Antibody recognition of a bacterial NYN domain

The target is a bacterial NYN domain-containing protein, of which the chain shown may be a single domain. Its site combines a largely nonpolar helical face, an adjoining strand and a charged stretch near the N terminus. The binder is an antibody Fv.

Target: MKEKEKIALFIDADNAPASKIDKVLSELARHGVVNIRKAYGNWKNPSLKPWEDALHEFAIQPVQQFDLAKGKNTTDMALVIDVMDVLYTKDVDVICLVSSD

Starting Fv: VH: EVQLVESGPALVKPTQTLTLTCSFSGFSLNTDGDSVSWIRQPPGKALEWLALIFHITSIDYITYSSSLKTRLTISKDTSKSQVVLTMTNMDPVDTATYYCARLEGSGTLLRPEFELWGRGTLVTVSS VL: QPVLTQPPSASGTPGQRVTISCSGSSSFMGSRRISWYQQVPGTAPKLLIYGDSFRPSGVPDRFSGSKSATSASLAISGLQSEDEADYYCAAPDKSSGSFVVFGGGTKLTVL

Modelled complex:
Amino acid sequence: MKEKEKIALFIDADNAPASKIDKVLSELARHGVVNIRKAYGNWKNPSLKPWEDALHEFAIQPVQQFDLAKGKNTTDMALVIDVMDVLYTKDVDVICLVSSD
Amino acid sequence: EVQLVESGPALVKPTQTLTLTCSFSGFSLNTDGDSVSWIRQPPGKALEWLALIFHITSIDYITYSSSLKTRLTISKDTSKSQVVLTMTNMDPVDTATYYCARLEGSGTLLRPEFELWGRGTLVTVSS
Amino acid sequence: QPVLTQPPSASGTPGQRVTISCSGSSSFMGSRRISWYQQVPGTAPKLLIYGDSFRPSGVPDRFSGSKSATSASLAISGLQSEDEADYYCAAPDKSSGSFVVFGGGTKLTVL
């Protein structure tokens, strides 16, 4: 779409409800095209079960966090690295961050 | 309203360490996507990026201009709503107006451009 | 060799259209988006254009941006005396370790 922004969507699934994502994607569609869709979490965790259908339905790439490091939020680190890579390359115009807030 | 104000010495002697403070309001630098960056401009010359502190999740990501990395330290004190830049071993070529700025953002949306700038503070390095 | 090259000056008369160029290698320009900043003398820079061609809220539509394989352009139509300023293009440069690199700037004079 002419004059539409390229958007990268990064979701902290460990801290964001799956029910929120449909509204988020609807809002983003008014601004542009969501070219990157990634959700970060420990997908072995049963509390993330509601994400199963949403990931498939909305073509969101799950990024697996392993529970190997004590007291570490490895989802935060992976998400931050990917966000900074996109900011440095600027292959998109807008970054959307979805987390607990 | 989001605001940034730079403060620091107007005059520094060669070899001294410069300490600059960016006082911010209207954001916490503890919310995802909050950032403060330092950018300088020598008189009559182009803008030069120095450092960025960027908050996302529980991490403060810090990055520096690679050519100046060994001389720069950026830190935050959220209890004072301040970001501090130190630059060691000042030289007359470091004479510039120093700006703090933040990346463009609105709620959960972030753009990699500097939307908001402070007024700048002139630092002269002279013996 | 600067990553982004701008002419050091440009001029125009009120009502005219002026174009300011920002050149880089094809590999650099083809892999990233260009932004433009306006700096009125004695003031801080202001974002004019991002993503090659998008205007932030509050920027008049007489400012426009475009990009080709080796060059980005800022065009100012209906030139006004208050457009007299320095104009900088900018882009990230991960290879040189810069979150953002600025062009050398173009001083626009309104005659």

Numbering is sequential along each chain. Binder residues are marked VH or VL, and unmarked residues are the target's. Structures are computed, and every statement about binding is inferred from them without measurement.

At the start, CDR-H2 lies along the helix from D76 to L87, while CDR-H3 pairs with the backbone of I95 and L97. VL meets the N-terminal stretch and the helix end around Y88. Each design is compared with the baseline, the best design so far, and its swaps carry forward only if it takes that place.

Design 1. VH R111→N and VL F99→L replace an arginine that forms a salt bridge with E5 and touches V94, and a ring resting against L87 and Y88. Predicted affinity decreases sharply. The complex cannot be modelled reliably, so the new contacts are unknown. Losing the salt bridge is a plausible cause, but neither swap is isolated.

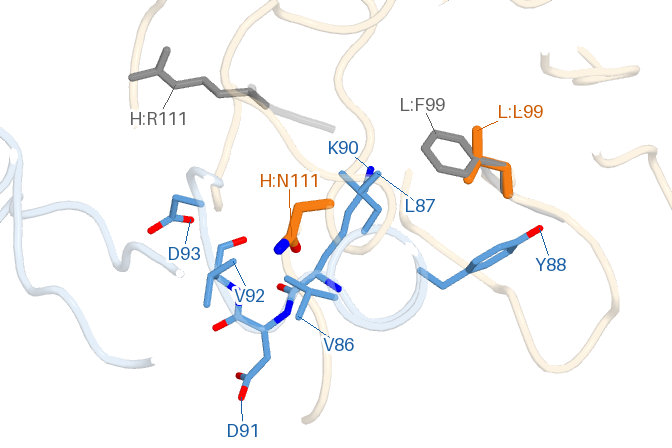
VH R111→N and VL F99→L are laid onto the earlier pose near L87, Y88 and D93, with old side chains gray, new ones orange and target residues blue. In every panel, a dashed line is a polar contact in that particular model; the description keeps to bonds found in a majority of the models.

Design 2. VL F99→N, alone, removes the ring beside L87 and Y88. Predicted affinity holds steady. Asparagine keeps only the Y88 contact, and VH F54 loses V83 and L87. The ring appears dispensable, which turns suspicion in design 1 toward the arginine swap.

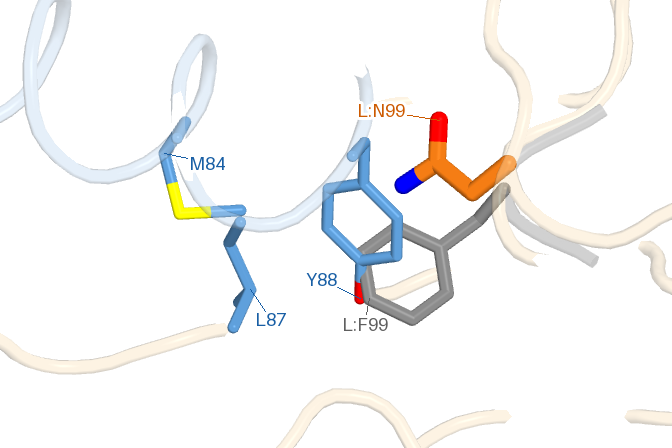
VL F99→N is shown with M84, L87 and Y88.

Design 3. VL F99→Y adds a hydroxyl to that same ring at L87 and Y88. The swap is expected neither to help nor to hurt. Tyrosine keeps both contacts, so the position seems to accommodate a polar group without profiting from it.

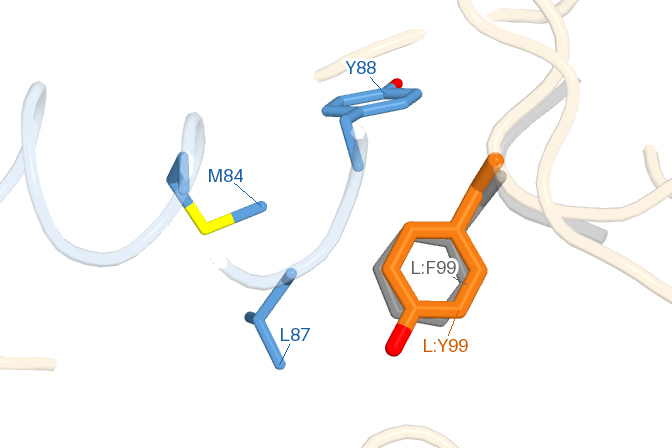
VL F99→Y appears beside M84, L87 and Y88.

Design 4. VH V36→I alters a residue with no consistent target contact, and VH S58→R replaces a hydrogen-bond partner of D76. Predicted affinity is essentially unchanged. Isoleucine also stays out of contact, while arginine forms a salt bridge with D76. The cost of stripping water from both charges may offset their attraction.

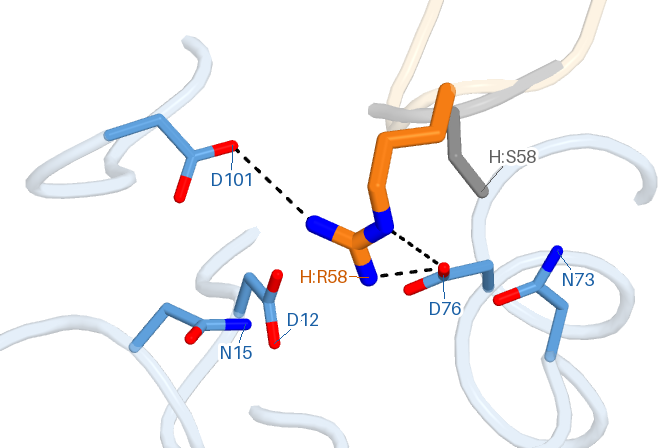
VH S58→R is shown with D12, N73 and D76.

Design 5. VL F54→K exchanges a ring lying across E3, K4, E5 and D93 for a positive side chain. Little changes in predicted affinity. Lysine touches E3 and forms a salt bridge with D93, perhaps making up in charge attraction what it loses in packing.

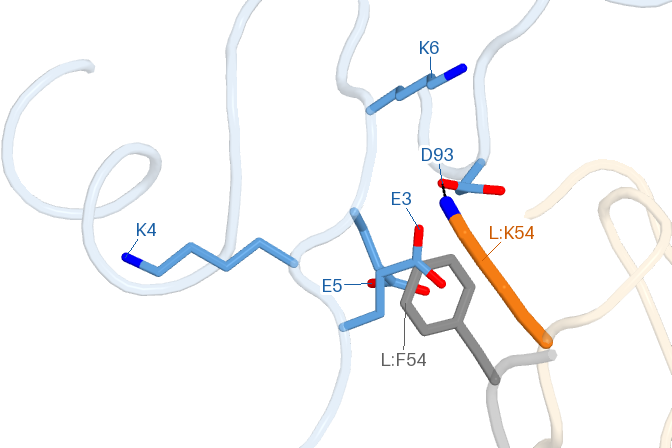
VL F54→K is drawn with E3, K4, E5 and D93.

Design 6. VH G33→D adds a side chain where glycine grazes L97, and VH L110→K replaces a leucine that touches L87 and bonds to the I95 backbone. Predicted affinity stays level. Aspartate reaches L97, while lysine loses L87 but keeps the backbone hydrogen bond. That bond needs no particular side chain, which may explain the tolerance.

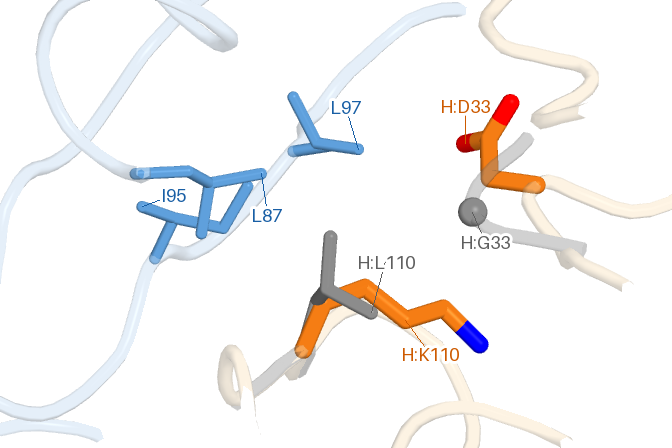
VH G33→D and VH L110→K are shown with L87, I95 and L97.

Design 7. VH L52→Y and VL G51→F put rings in place of residues that only brush M84 and D93, respectively. The pair is expected to hurt greatly. Tyrosine now contacts M84, and phenylalanine lies against E5 and D93. Added contact alone does not explain the loss. Either ring might crowd the interface, and phenylalanine might shield the acids from water.

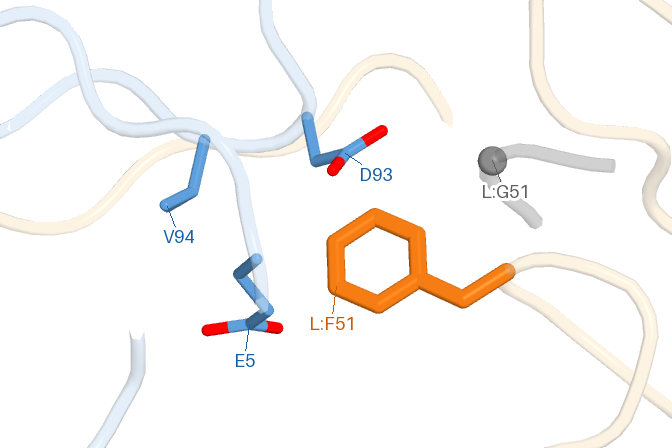
VL G51→F appears with E5, D93 and V94.

Design 8. VH T108→V changes a residue whose backbone hydrogen-bonds to that of L97. Predicted affinity is about the same. Valine preserves the bond and adds contact with C96, suggesting that the main chain does most of the work here.

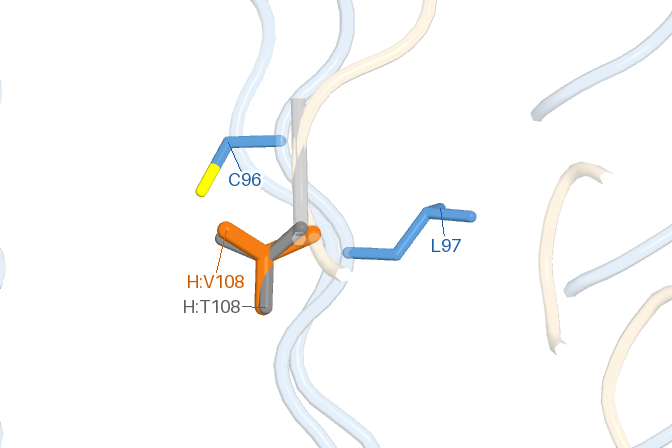
VH T108→V is shown with C96 and L97.

Design 9. VH S58→T alters the serine bonded to D76, and VH R111→L replaces the arginine at E5 and V94. Predicted affinity decreases. Threonine has no consistent contact, leucine only skims D93 and V94, and the neighboring VH L109 and VH P112 lose V94 and K90. As in design 1, the lost E5 salt bridge is a likely contributor, although the second swap leaves doubt.

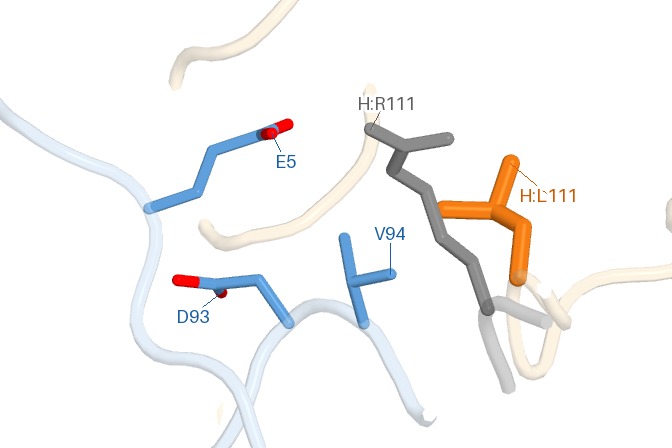
VH R111→L is drawn beside E5, D93 and V94.

Design 10. VH F54→L shrinks a side chain set against V83, M84 and L87. Predicted affinity increases, and this design becomes the baseline. Leucine makes only faint contact with M84 and L87, so extra packing cannot explain the gain. The smaller, more flexible group may relieve crowding against the helix.

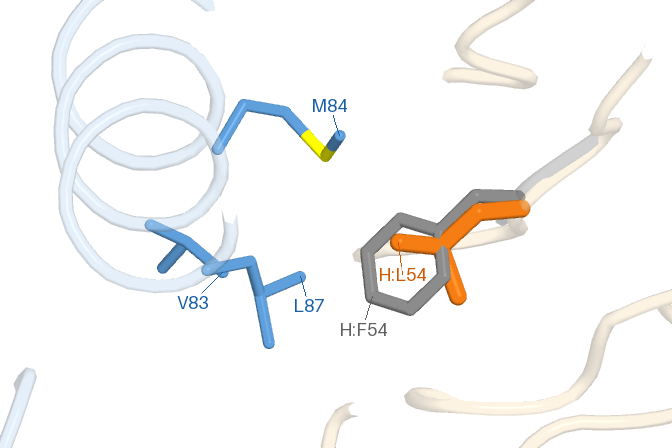
VH F54→L is shown with V83, M84 and L87.

Design 11. VH T108→I returns to the residue paired with the L97 backbone. No appreciable effect on affinity is predicted. Like valine, isoleucine keeps the bond and touches C96, so more nonpolar bulk seems to offer little here.

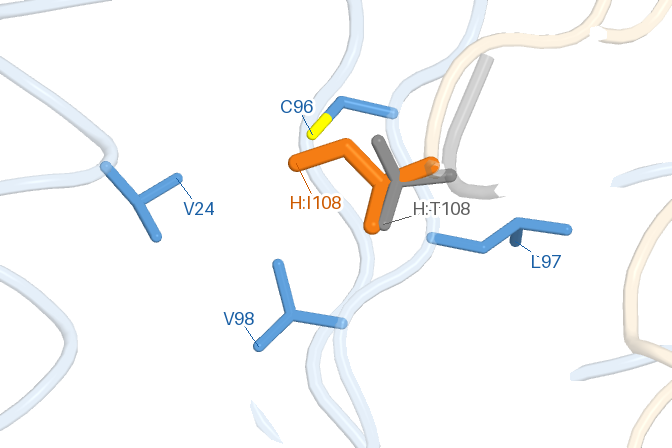
VH T108→I appears with V24, C96, L97 and V98.

Design 12. VH P112→M replaces a proline nestled against L87 and K90. This swap is expected to hurt. Methionine keeps L87 but trades K90 for Y88. Proline restricts backbone motion, and its removal may loosen CDR-H3 beside the arginine that reaches E5.

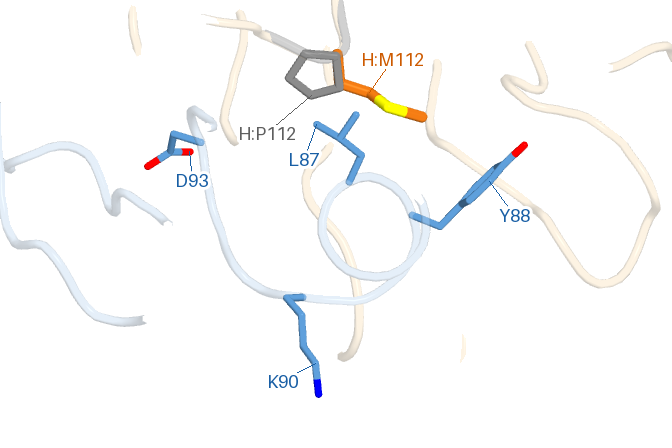
VH P112→M is shown with L87, Y88 and K90.

Design 13. VL K94→R changes a lysine that pairs with D85 and leans on Y88. Predicted affinity scarcely moves. Arginine reproduces both interactions, consistent with one long, positive side chain standing in for another.

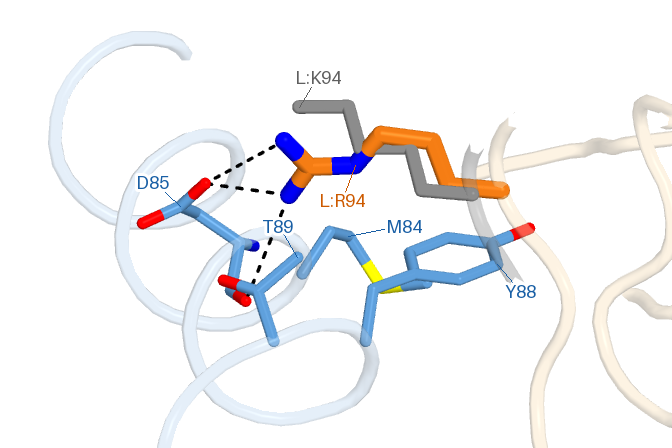
VL K94→R is drawn with D85, Y88 and T89.

Design 14. VH S58→N replaces the serine bonded to D76, and VL K94→T removes the lysine at D85 and Y88. The pair is expected to be neutral. Asparagine only brushes N73 and D76, while threonine touches Y88 and T89 without a salt bridge. Neither original polar interaction looks essential, though a new hydrogen bond from VL S53 to E3 may compensate.

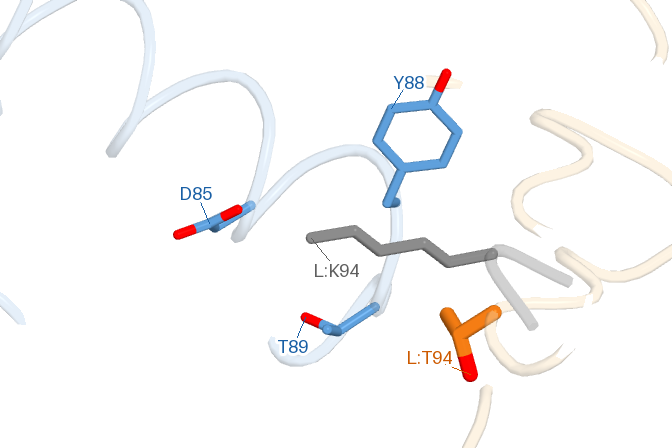
VL K94→T is shown with D85, Y88 and T89.

Design 15. VH T57→N changes a threonine that touches and hydrogen-bonds to D76 in the baseline. Predicted affinity remains comparable. Asparagine bonds to the D76 backbone, and VH S58 loses its bond to that residue. Rearranging these polar contacts apparently matters little.

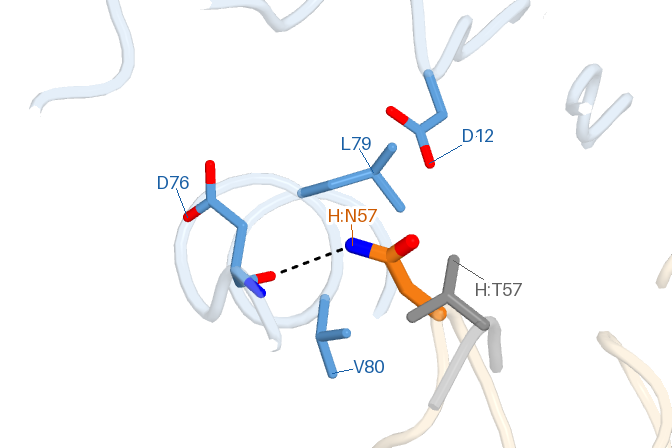
VH T57→N appears with D12, D76, L79 and V80.

Design 16. VH L54→Y enlarges the leucine grazing M84 and L87, and VL F54→Y adds a hydroxyl to the ring over E3, K4, E5 and D93. Predicted affinity decreases. The VH tyrosine meets M84 and L87 more fully, while the VL tyrosine loses E3 and K4. Renewed crowding at the helix would fit design 10, but either swap could be responsible.

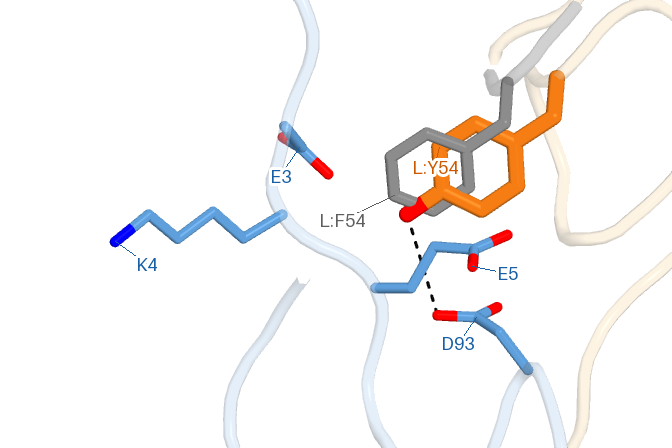
VL F54→Y is shown with E3, K4, E5 and D93.

Design 17. VH G33→L replaces the glycine skimming L97, and VH T57→L replaces the threonine bonded to D76. Together they are expected to help, and the design becomes the baseline. Both leucines contact L97, and VH L57 also reaches D12, D76 and L79. They probably bury nonpolar surface between helix and strand better than the polar residues tried there, though their separate contributions are unknown.

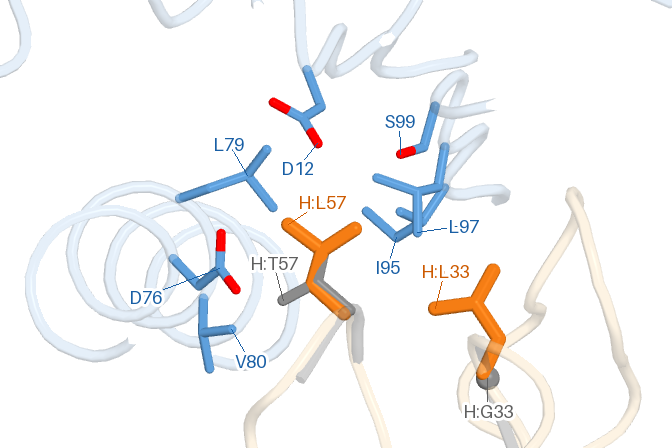
VH G33→L and VH T57→L are drawn with D12, D76, L79 and L97.

Design 17 is the best overall. It carries VH G33→L, VH F54→L and VH T57→L, with a confidently modelled interface and higher predicted affinity than the starting Fv.

Final Fv: VH: EVQLVESGPALVKPTQTLTLTCSFSGFSLNTDLDSVSWIRQPPGKALEWLALILHILSIDYITYSSSLKTRLTISKDTSKSQVVLTMTNMDPVDTATYYCARLEGSGTLLRPEFELWGRGTLVTVSS VL: QPVLTQPPSASGTPGQRVTISCSGSSSFMGSRRISWYQQVPGTAPKLLIYGDSFRPSGVPDRFSGSKSATSASLAISGLQSEDEADYYCAAPDKSSGSFVVFGGGTKLTVL

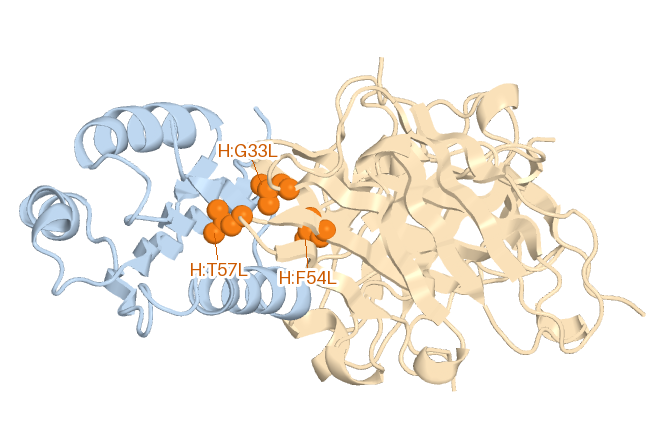
The final complex shows the target in pale blue, the binder in pale orange and the side chains changed from the start as orange spheres.

The predictions favor aliphatic coverage of this target's helix and adjoining strand: leucines at VH 33 and VH 57 together around L97 and L79, and leucine rather than a ring at VH 54. VH I56, VH I59 and VH Y61 cover V80 and its neighbors, although they remain untested. CDR-H3 holds the strand through the backbone of VH 108 and VH 110, whose side chains can vary. Beside them, the models favor keeping VH R111 for E5 and the rigid VH P112 against L87.

VL 54, VL 94 and VL 99 accept varied chemistry, and new salt bridges to D76 or D93 bring no predicted gain. The changes to avoid are loss of that CDR-H3 arginine or proline, and the combination of large rings at VH 52 and VL 51.